A binder approaching this site on an Actinomycetes pyridoxamine 5'-phosphate oxidase N-terminal domain-containing protein faced a chemically mixed surface. Its strands displayed threonines, an alanine and a phenylalanine close to arginines and acidic residues. The problem was to cover the nonpolar groups without stripping water from charges that would then lack a partner.

The target sequence: MTAPEELRAAKYVLLTTFRRDGSAVSTPVWILPAPGDELAIWTGEDTGKIKRIRRDNRVTLAPCTVRGRVLGETVEATARIGSREQTHWAARRILRKYGLIGLSVLAGSLLKNRRLGGVAVFLTL

The starting binder, a 115-residue nanobody: QLQLVESGGGLVQAGGSMRLSCAASRNIIGFMVGWHRQAPGKQRELVAKISSGNTLYADSVKGRFTISRDNTKNTVYLQMNSLKVEDTAVYYCAAFEFSKIKNYWGQGTQVTVSS

The two are predicted to dock like this:
């Protein structure tokens, strides 16, 4: 299985983004297949990773455990921030892929933010 | 485990050109390599980065700077054209190793642009 195929099949990936000073920050995130052979994540809108991606959109992905242990090849990707409509698409995909766990995460975001919070990030390999 | 050595810095007049080199102690396939700079009193910032043919430039240098790599020489270059006084900084080479999720840094080379 190729590295892109492993990533599309994975539940979690280790996303590495870069601070202004060049230091790396790695976090495990849920991964989704997206149209056009892209991948997508849904993440909190006020997170440091979003600020980092807006400044430096070259990131890396590796399949990982929920705790971030790398399970396969690390590949580079270009990230872009999705629209509000694309964020809603990603939320619906979370429900389809993760069921009740996905629902609890999205409900938590709704309660915390009084609306469906978060932002979709699209990743081109 | 990976050593990076910058060279090519110095003094140049505004409007001039300069090329920086970053020599790696071993092959850089599987790395994302780039240049950062730190002007006096400012935070270090990304200038440009390159991997397997993909490049990224800071907005302030787009169209003026070009990053390239020569894998046979384990070297990454930064061609800096149309230099401005604002480009004055210490320029650092940095490499991120995909497989180990680890950064490596050079010692830096000074670039001074005079008006």
């Amino acid at each position: 299985m190729t590295a892109p195929e492993e990533l599309r099949a994975a539940k979690y990936v280790l996303l590495t983004t870069f601070r202004r000073d060049g230091s790396a920050v790695s976090t495990p995130v849920w991964i989704l297949p997206a149209p056009g052979d892209e991948l997508a994540i849904w993440t909190g809108e006020d997170t440091g990773k979003i600020k980092r991606i807006r400044r430096d959109n070259r990131v890396t992905l590796a399949p990982c455990t929920v705790r971030g242990r790398v399970l396969g090849e690390t590949v580079e990707a270009t990230a872009r921030i999705g629209s509000r409509e694309q964020t809603h698409w990603a939320a619906r995909r979370i429900l389809r892929k993760y069921g009740l766990i996905g629902l609890s995460v999205l409900a938590g975001s709704l309660l915390k933010n009084r609306r469906l919070g978060g932002v979709a990030v699209f990743l081109t390999l | 485990q990976l050593q990076l050595v910058e060279s090519g810095g110095g003094l140049v007049q505004a409007g001039g050109s300069m090329r920086l080199s970053c020599a790696a102690s071993r092959n850089i396939i599987g790395f994302m390599v780039g240049w950062h700079r730190q002007a006096p009193g400012k935070q270090r910032e990304l200038v440009a980065k390159i991997s397997s043919g993909n490049t990224l430039y800071a907005d302030s240098v787009k169209g003026r700077f070009t990053i390239s790599r020569d894998n046979t020489k384990n070297t990454v270059y930064l061609q800096m054209n149309s230099l401005k006084v604002e480009d004055t900084a210490v320029y650092y080479c940095a490499a991120f190793e995909f497989s180990k999720i680890k950064n490596y840094w050079g010692q830096g080379t000074q670039v001074t642009v005079s008006s």

Residues were numbered sequentially along each chain, without an antibody numbering scheme. Each variant carried one swap in the binder and was compared with the parent, the best design up to that point. All structures and outcomes were computed, and none was confirmed by experiment.

## Met32Glu

Met32, in the binder's CDR1, rested against the target's Glu76. The sequence containing Met32Glu was predicted to bind far more loosely. No reliable pose emerged, but placing one carboxylate beside another probably caused repulsion, besides removing a nonpolar side chain.

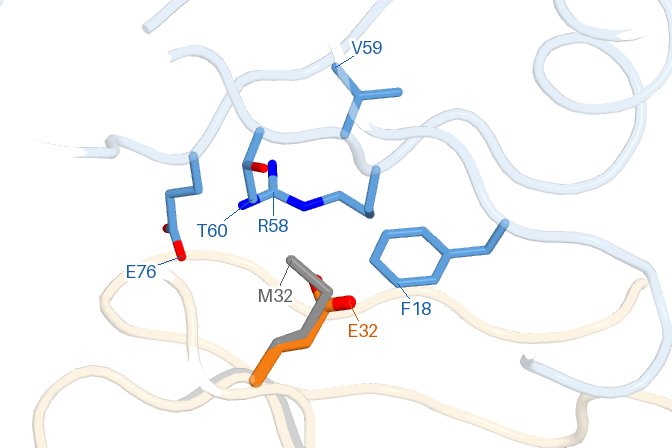
Met32Glu laid onto the parent's pose, with the old side chain gray, the new one orange, and target residues including Phe18, Arg58 and Glu76 blue. In every panel, a dashed line is a polar contact in that particular model; the discussion ignores those that don't recur across predictions.

## Ser51Lys

Ser51, in CDR2, hydrogen-bonded to the target's Arg58 and Glu76. With Ser51Lys present, the binder's modelled hold loosened. The variant could not be placed with confidence. Although lysine might have paired with Glu76, it was probably too long for the serine's place, and it would have brought positive charge near Arg58.

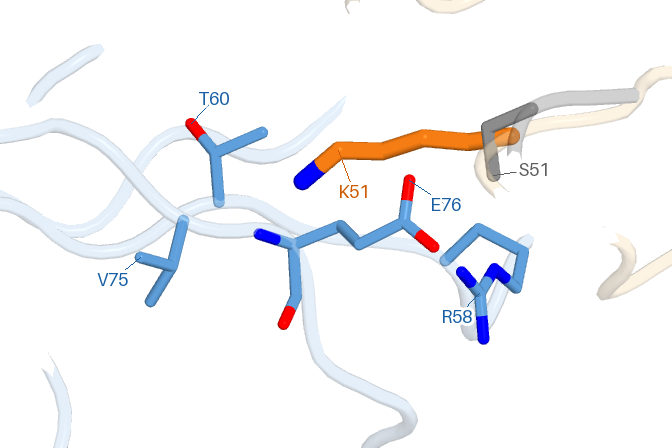
Ser51Lys laid onto the parent's pose, near target Arg58, Thr60, Val75 and Glu76.

## Phe96Leu

Phe96, in CDR3, covered a patch formed by the target's Thr16, Phe18, Ala24 and Thr60. The predicted binding outcome for Phe96Leu, relative to the parent, was a loss. The new pose was uncertain. Leucine kept the hydrophobic character but presumably covered the patch less fully than a broad, flat ring.

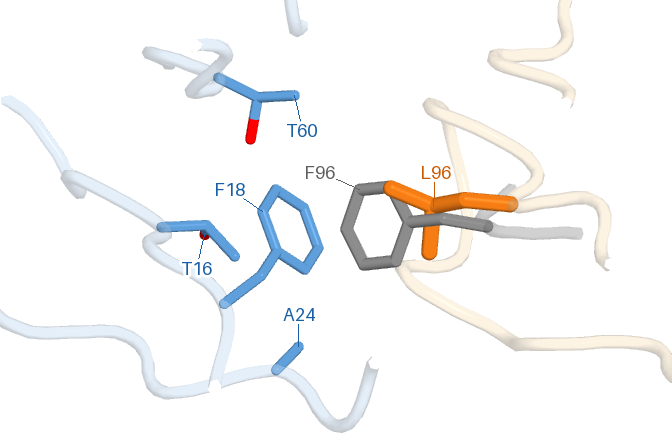
Phe96Leu beside target Thr16, Phe18, Ala24 and Thr60.

## Phe96His

Phe96His replaced the phenyl ring over that same patch with an imidazole. This sequence was predicted to bind far more loosely, and it yielded no dependable pose. A flat ring alone was apparently insufficient, perhaps because histidine's nitrogens are costly to bury without hydrogen-bond partners.

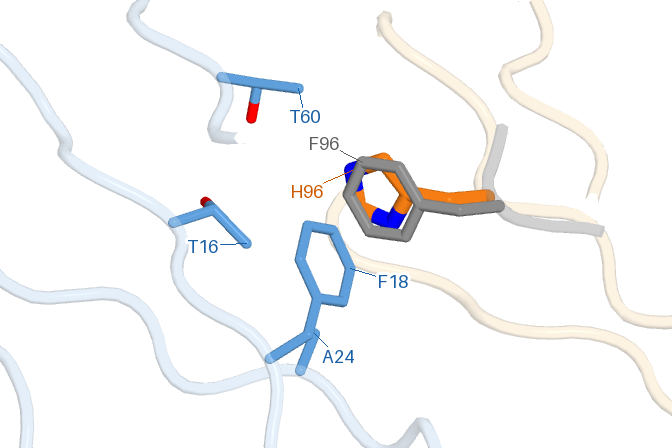
Phe96His with target Thr16, Phe18, Ala24 and Thr60.

## Asn54Gly

Asn54, in CDR2, lay against the target's Arg58. Once Asn54Gly was present, the computed hold tightened greatly, and this variant became the parent. Gly54 only grazed Arg58, but the binder's Ser52 and the backbone of its Gly53 gained hydrogen bonds to the target's Glu76. Glycine allows backbone angles that strain other residues, so it probably let the loop settle where its neighbours could bond.

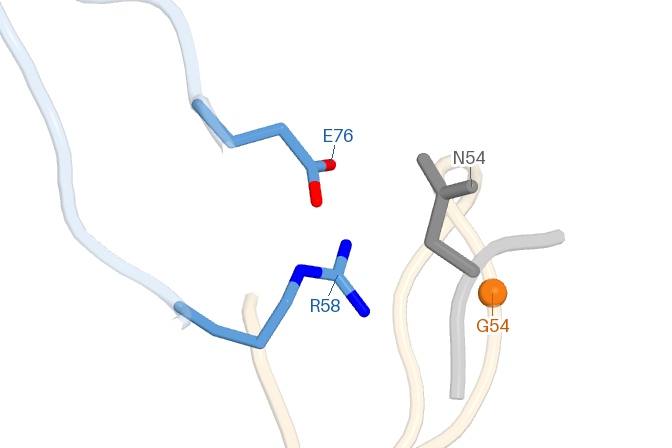
Asn54Gly near target Arg58 and Glu76.

## Met32His

In the new parent, Met32 leaned on the target's Arg58. Against that parent, the predicted outcome for Met32His was a large loss, with no trustworthy pose. Taken with the glutamate variant, this suggested that the position needed a flexible, nonpolar chain even among charged neighbours.

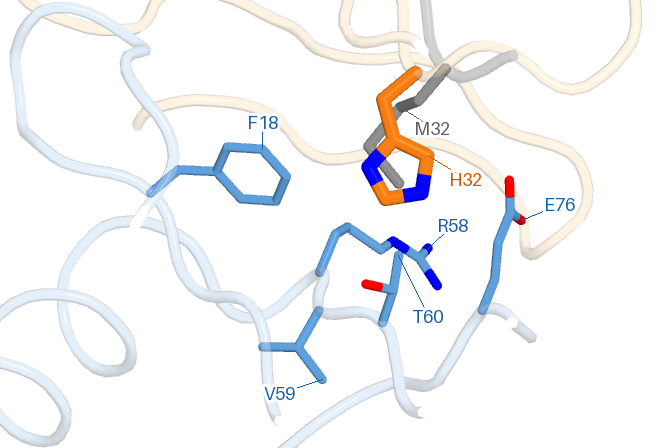
Met32His among target Phe18, Arg58, Val59, Thr60 and Glu76.

## Gly53Leu

The backbone of Gly53, in CDR2, hydrogen-bonded to the target's Arg58 and Glu76. The sequence containing Gly53Leu was predicted to bind more tightly, and Gly53Leu/Asn54Gly became the parent.

Leu53 settled against the target's Glu76 and Ala77, while the binder's Gly54 took over the backbone bond to Arg58. In the framework, Glu45 gained packing and a salt bridge with the target's Arg20. The binder gave up the bond from Ser52 to target Glu76, along with contacts from Leu56 to target Asp56 and from Trp105 to target Asp21. Added nonpolar coverage plausibly helped, though the wider rearrangement may also have contributed.

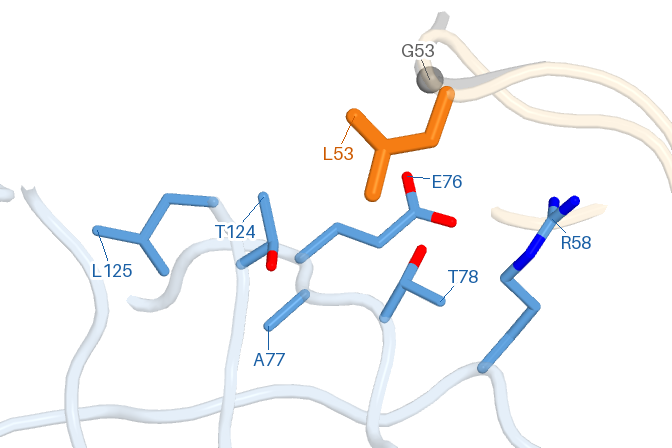
Gly53Leu with nearby target residues, including Arg58, Glu76, Ala77 and Thr78.

## Phe96Trp

Phe96Trp enlarged the ring lying over the target's Thr16, Phe18, Ala24 and Thr60. With this swap, the modelled hold loosened. Trp96 kept the rest of the patch but lost Thr60, while the binder's Leu46 and Leu56 came against the target's Asp56. The indole was probably too bulky to sit as the phenyl ring had.

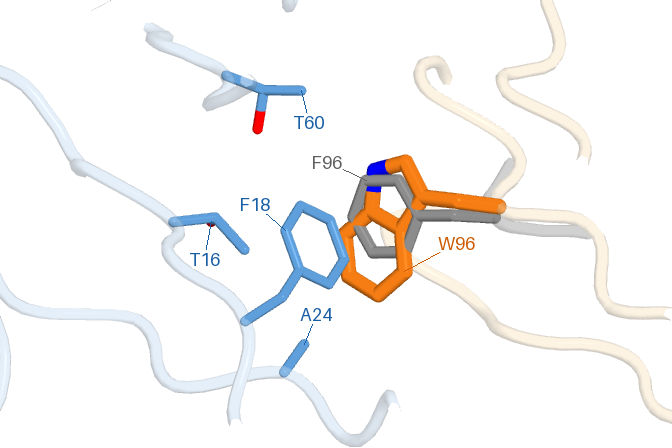
Phe96Trp beside target Thr16, Phe18, Ala24 and Thr60.

## Phe98Leu

Phe98, in CDR3, contacted the target's Thr60, Thr74 and Glu76, and its backbone hydrogen-bonded to Thr74. The predicted outcome for Phe98Leu was a gain, and the swap was carried forward in the parent. Leu98 kept both the bond and the packing at Thr74 but exchanged Thr60 and Glu76 for the target's Val75. A smaller, branched side chain may have fitted more closely along this stretch of the target.

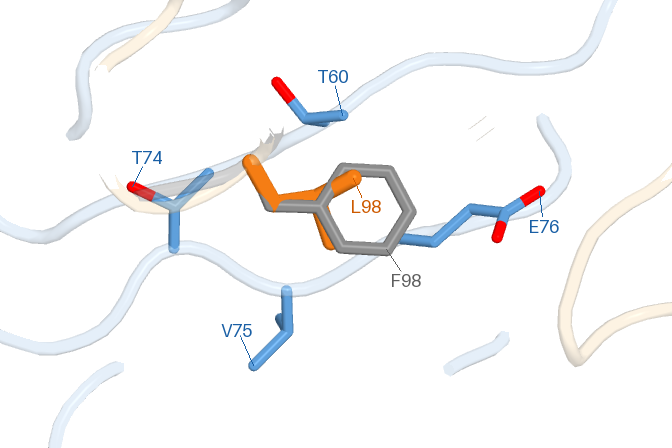
Phe98Leu with target Thr60, Thr74, Val75 and Glu76.

## Phe96Gln

Phe96Gln put an amide in place of the ring covering the target's Thr16, Phe18, Ala24 and Thr60. The resulting sequence was predicted to bind far more loosely. Gln96 touched only Phe18. The binder's Leu98 also lost its bond and packing at target Thr74, and Met32 left target Arg58. A new bond from Ser51 to that arginine and a contact from Leu56 to target Asp56 did not compensate. The phenyl ring seemed both to cover its own patch and to steady neighbouring contacts.

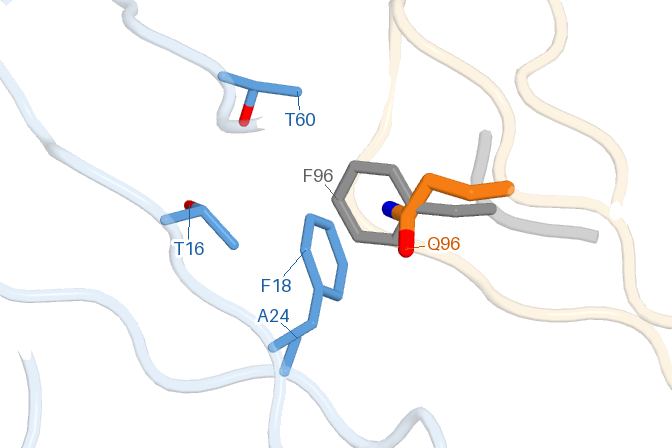
Phe96Gln near target Thr16, Phe18, Ala24 and Thr60.

## Asn103Gln

Asn103, in CDR3, hydrogen-bonded to the backbone of the target's Gly22. With Asn103Gln present, the computed hold stayed about the same, and the parent was retained. Gln103 made the same bond, suggesting that the site could accommodate an extra methylene while the amide remained.

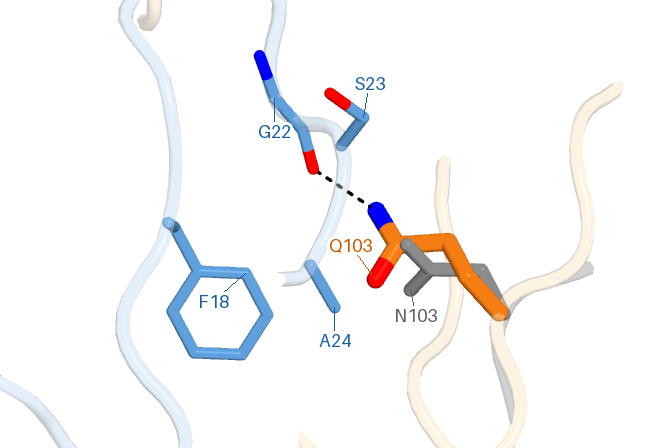
Asn103Gln beside target Phe18, Gly22, Ser23 and Ala24.

## Leu56Gln

Leu56, in CDR2, rested on the target's Arg58. The predicted outcome for Leu56Gln was a wash, so the swap was not kept. Gln56 still lay against Arg58 and added a hydrogen bond to the target's Asp56. Arg58 gained contact with the binder's Leu53 but lost Met32, Lys49 and the backbone bond from Gly54. Those losses, or the cost of dehydrating an amide, may have cancelled the new bond.

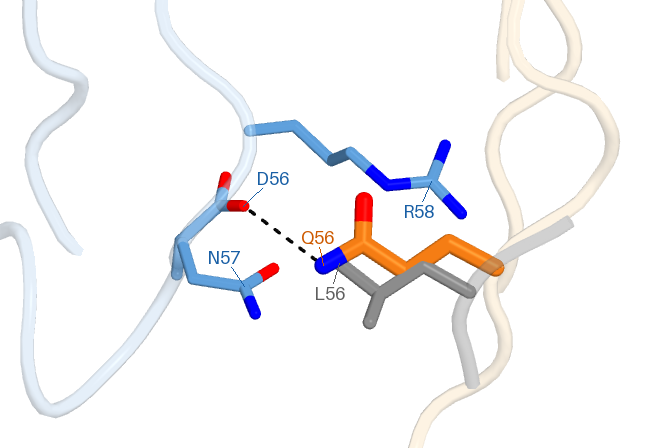
Leu56Gln with target Asp56, Asn57 and Arg58.

## Asn103His

Asn103His replaced the amide bonded to the target's Gly22 backbone with a ring. The sequence containing it was predicted to bind more loosely. His103 kept the bond and added packing against the target's Phe18 and Ser23, so the contacts did not explain the loss. A stiffer, bulkier group may have fitted less comfortably than either amide.

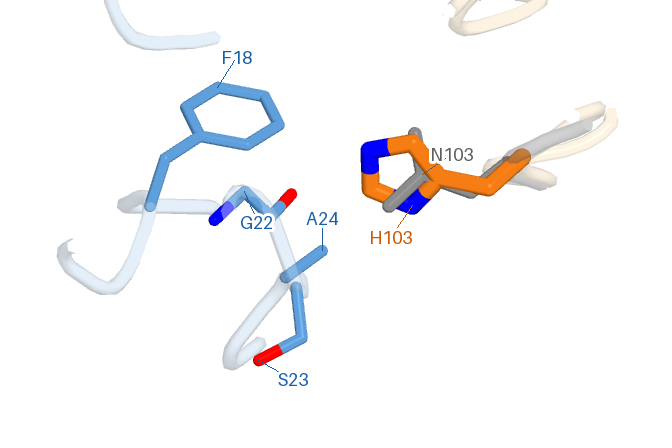
Asn103His near target Phe18, Gly22, Ser23 and Ala24.

## Thr55Gln

Thr55, in CDR2, hydrogen-bonded through its backbone to the target's Arg58. With Thr55Gln in place, the modelled hold was essentially unchanged, and the parent stood. The bond persisted, and the binder's Leu53 gained contact with Arg58. Side-chain identity probably mattered little because the main chain supplied the interaction.

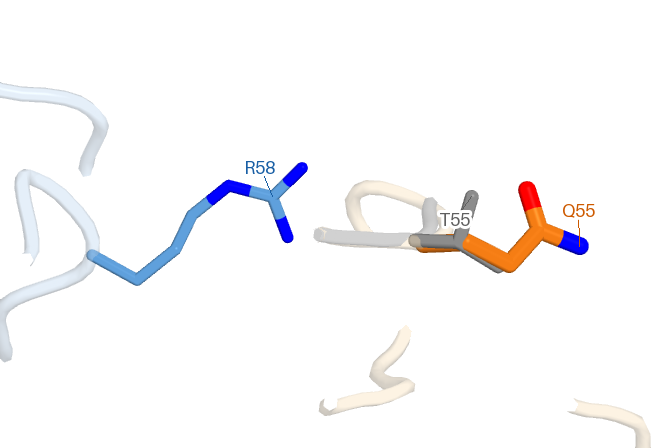
Thr55Gln beside target Arg58.

## Leu56Gly

Leu56Gly removed a side chain that lay on the target's Arg58. Relative to the parent, the predicted outcome was a loss. Gly56 scarcely reached the arginine, although the binder's Ser51 gained a hydrogen bond to it. Since glutamine had served about as well as leucine, the position appeared to need enough length to lie along Arg58.

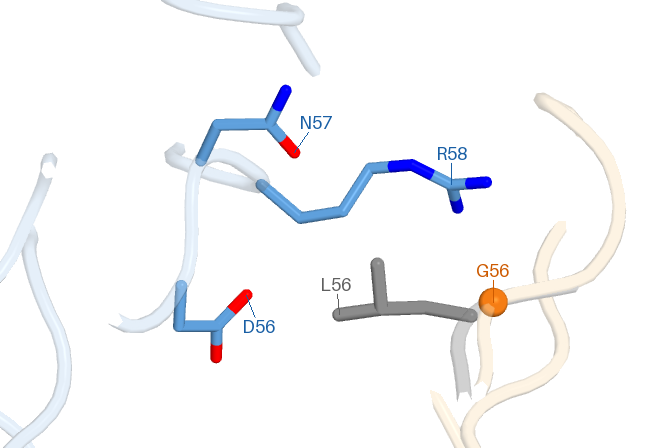
Leu56Gly near target Asp56, Asn57 and Arg58.

## Ile101Val

Ile101, in CDR3, lightly brushed the target's Leu14, Thr16, Ser26, Val70 and Thr74. The sequence containing Ile101Val was predicted to bind more loosely and was set aside. Val101 made the same glancing contacts, which left the result unexplained, though a side chain one carbon smaller may have shielded less surface.

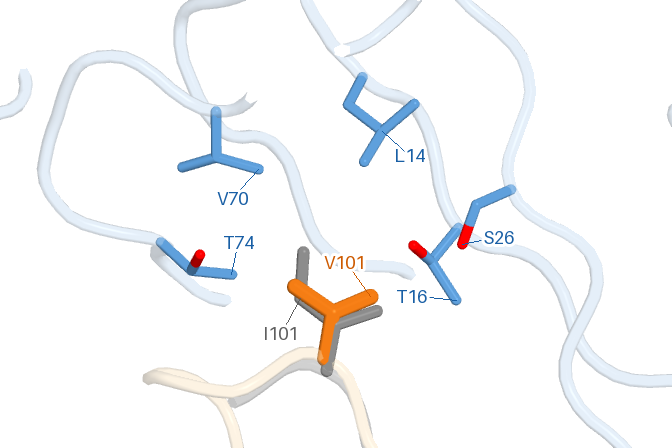
Ile101Val among target Leu14, Thr16, Ser26, Val70 and Thr74.

## What the site favored

The best design carried Gly53Leu/Asn54Gly/Phe98Leu. Its interface was modelled with confidence, and its predicted binding was far better than that of the starting nanobody.

Its sequence: QLQLVESGGGLVQAGGSMRLSCAASRNIIGFMVGWHRQAPGKQRELVAKISSLGTLYADSVKGRFTISRDNTKNTVYLQMNSLKVEDTAVYYCAAFELSKIKNYWGQGTQVTVSS

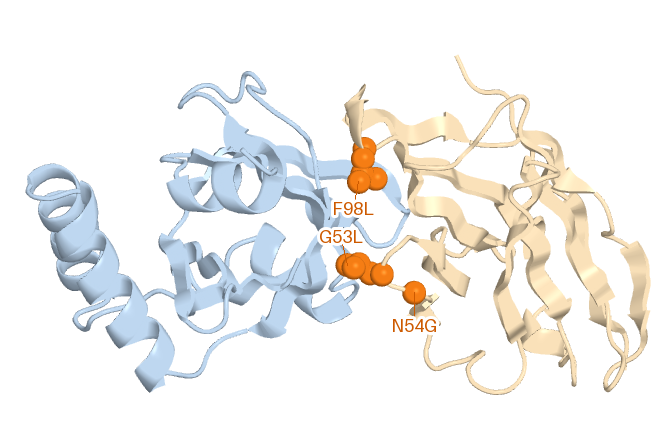
The whole final complex, with the target pale blue, the binder pale orange and the side chains that differ from the start as orange spheres.

In CDR3, the predictions favored phenylalanine at position 96, over the target's Thr16, Phe18, Ala24 and Thr60. Smaller or larger hydrophobic side chains fared worse there, and polar ones far worse. Leucine was preferred to phenylalanine at 98, isoleucine to valine at 101, and either amide to histidine at 103.

Around the target's Arg58 and Glu76, the predictions favored a binder with nonpolar methionine at 32, a small hydrogen-bonding serine at 51, leucine at 53 and glycine at 54. Position 55 accepted threonine or glutamine, while 56 called for a side chain able to reach the arginine. Salt bridges from the binder's Glu45 and Lys49 to the target's Arg20 and Asp56, respectively, also featured in the model, although no swap tested them. The predictions weighed against glutamate or histidine at 32, lysine at 51, glycine at 56 and every replacement tried for the phenyl ring at 96.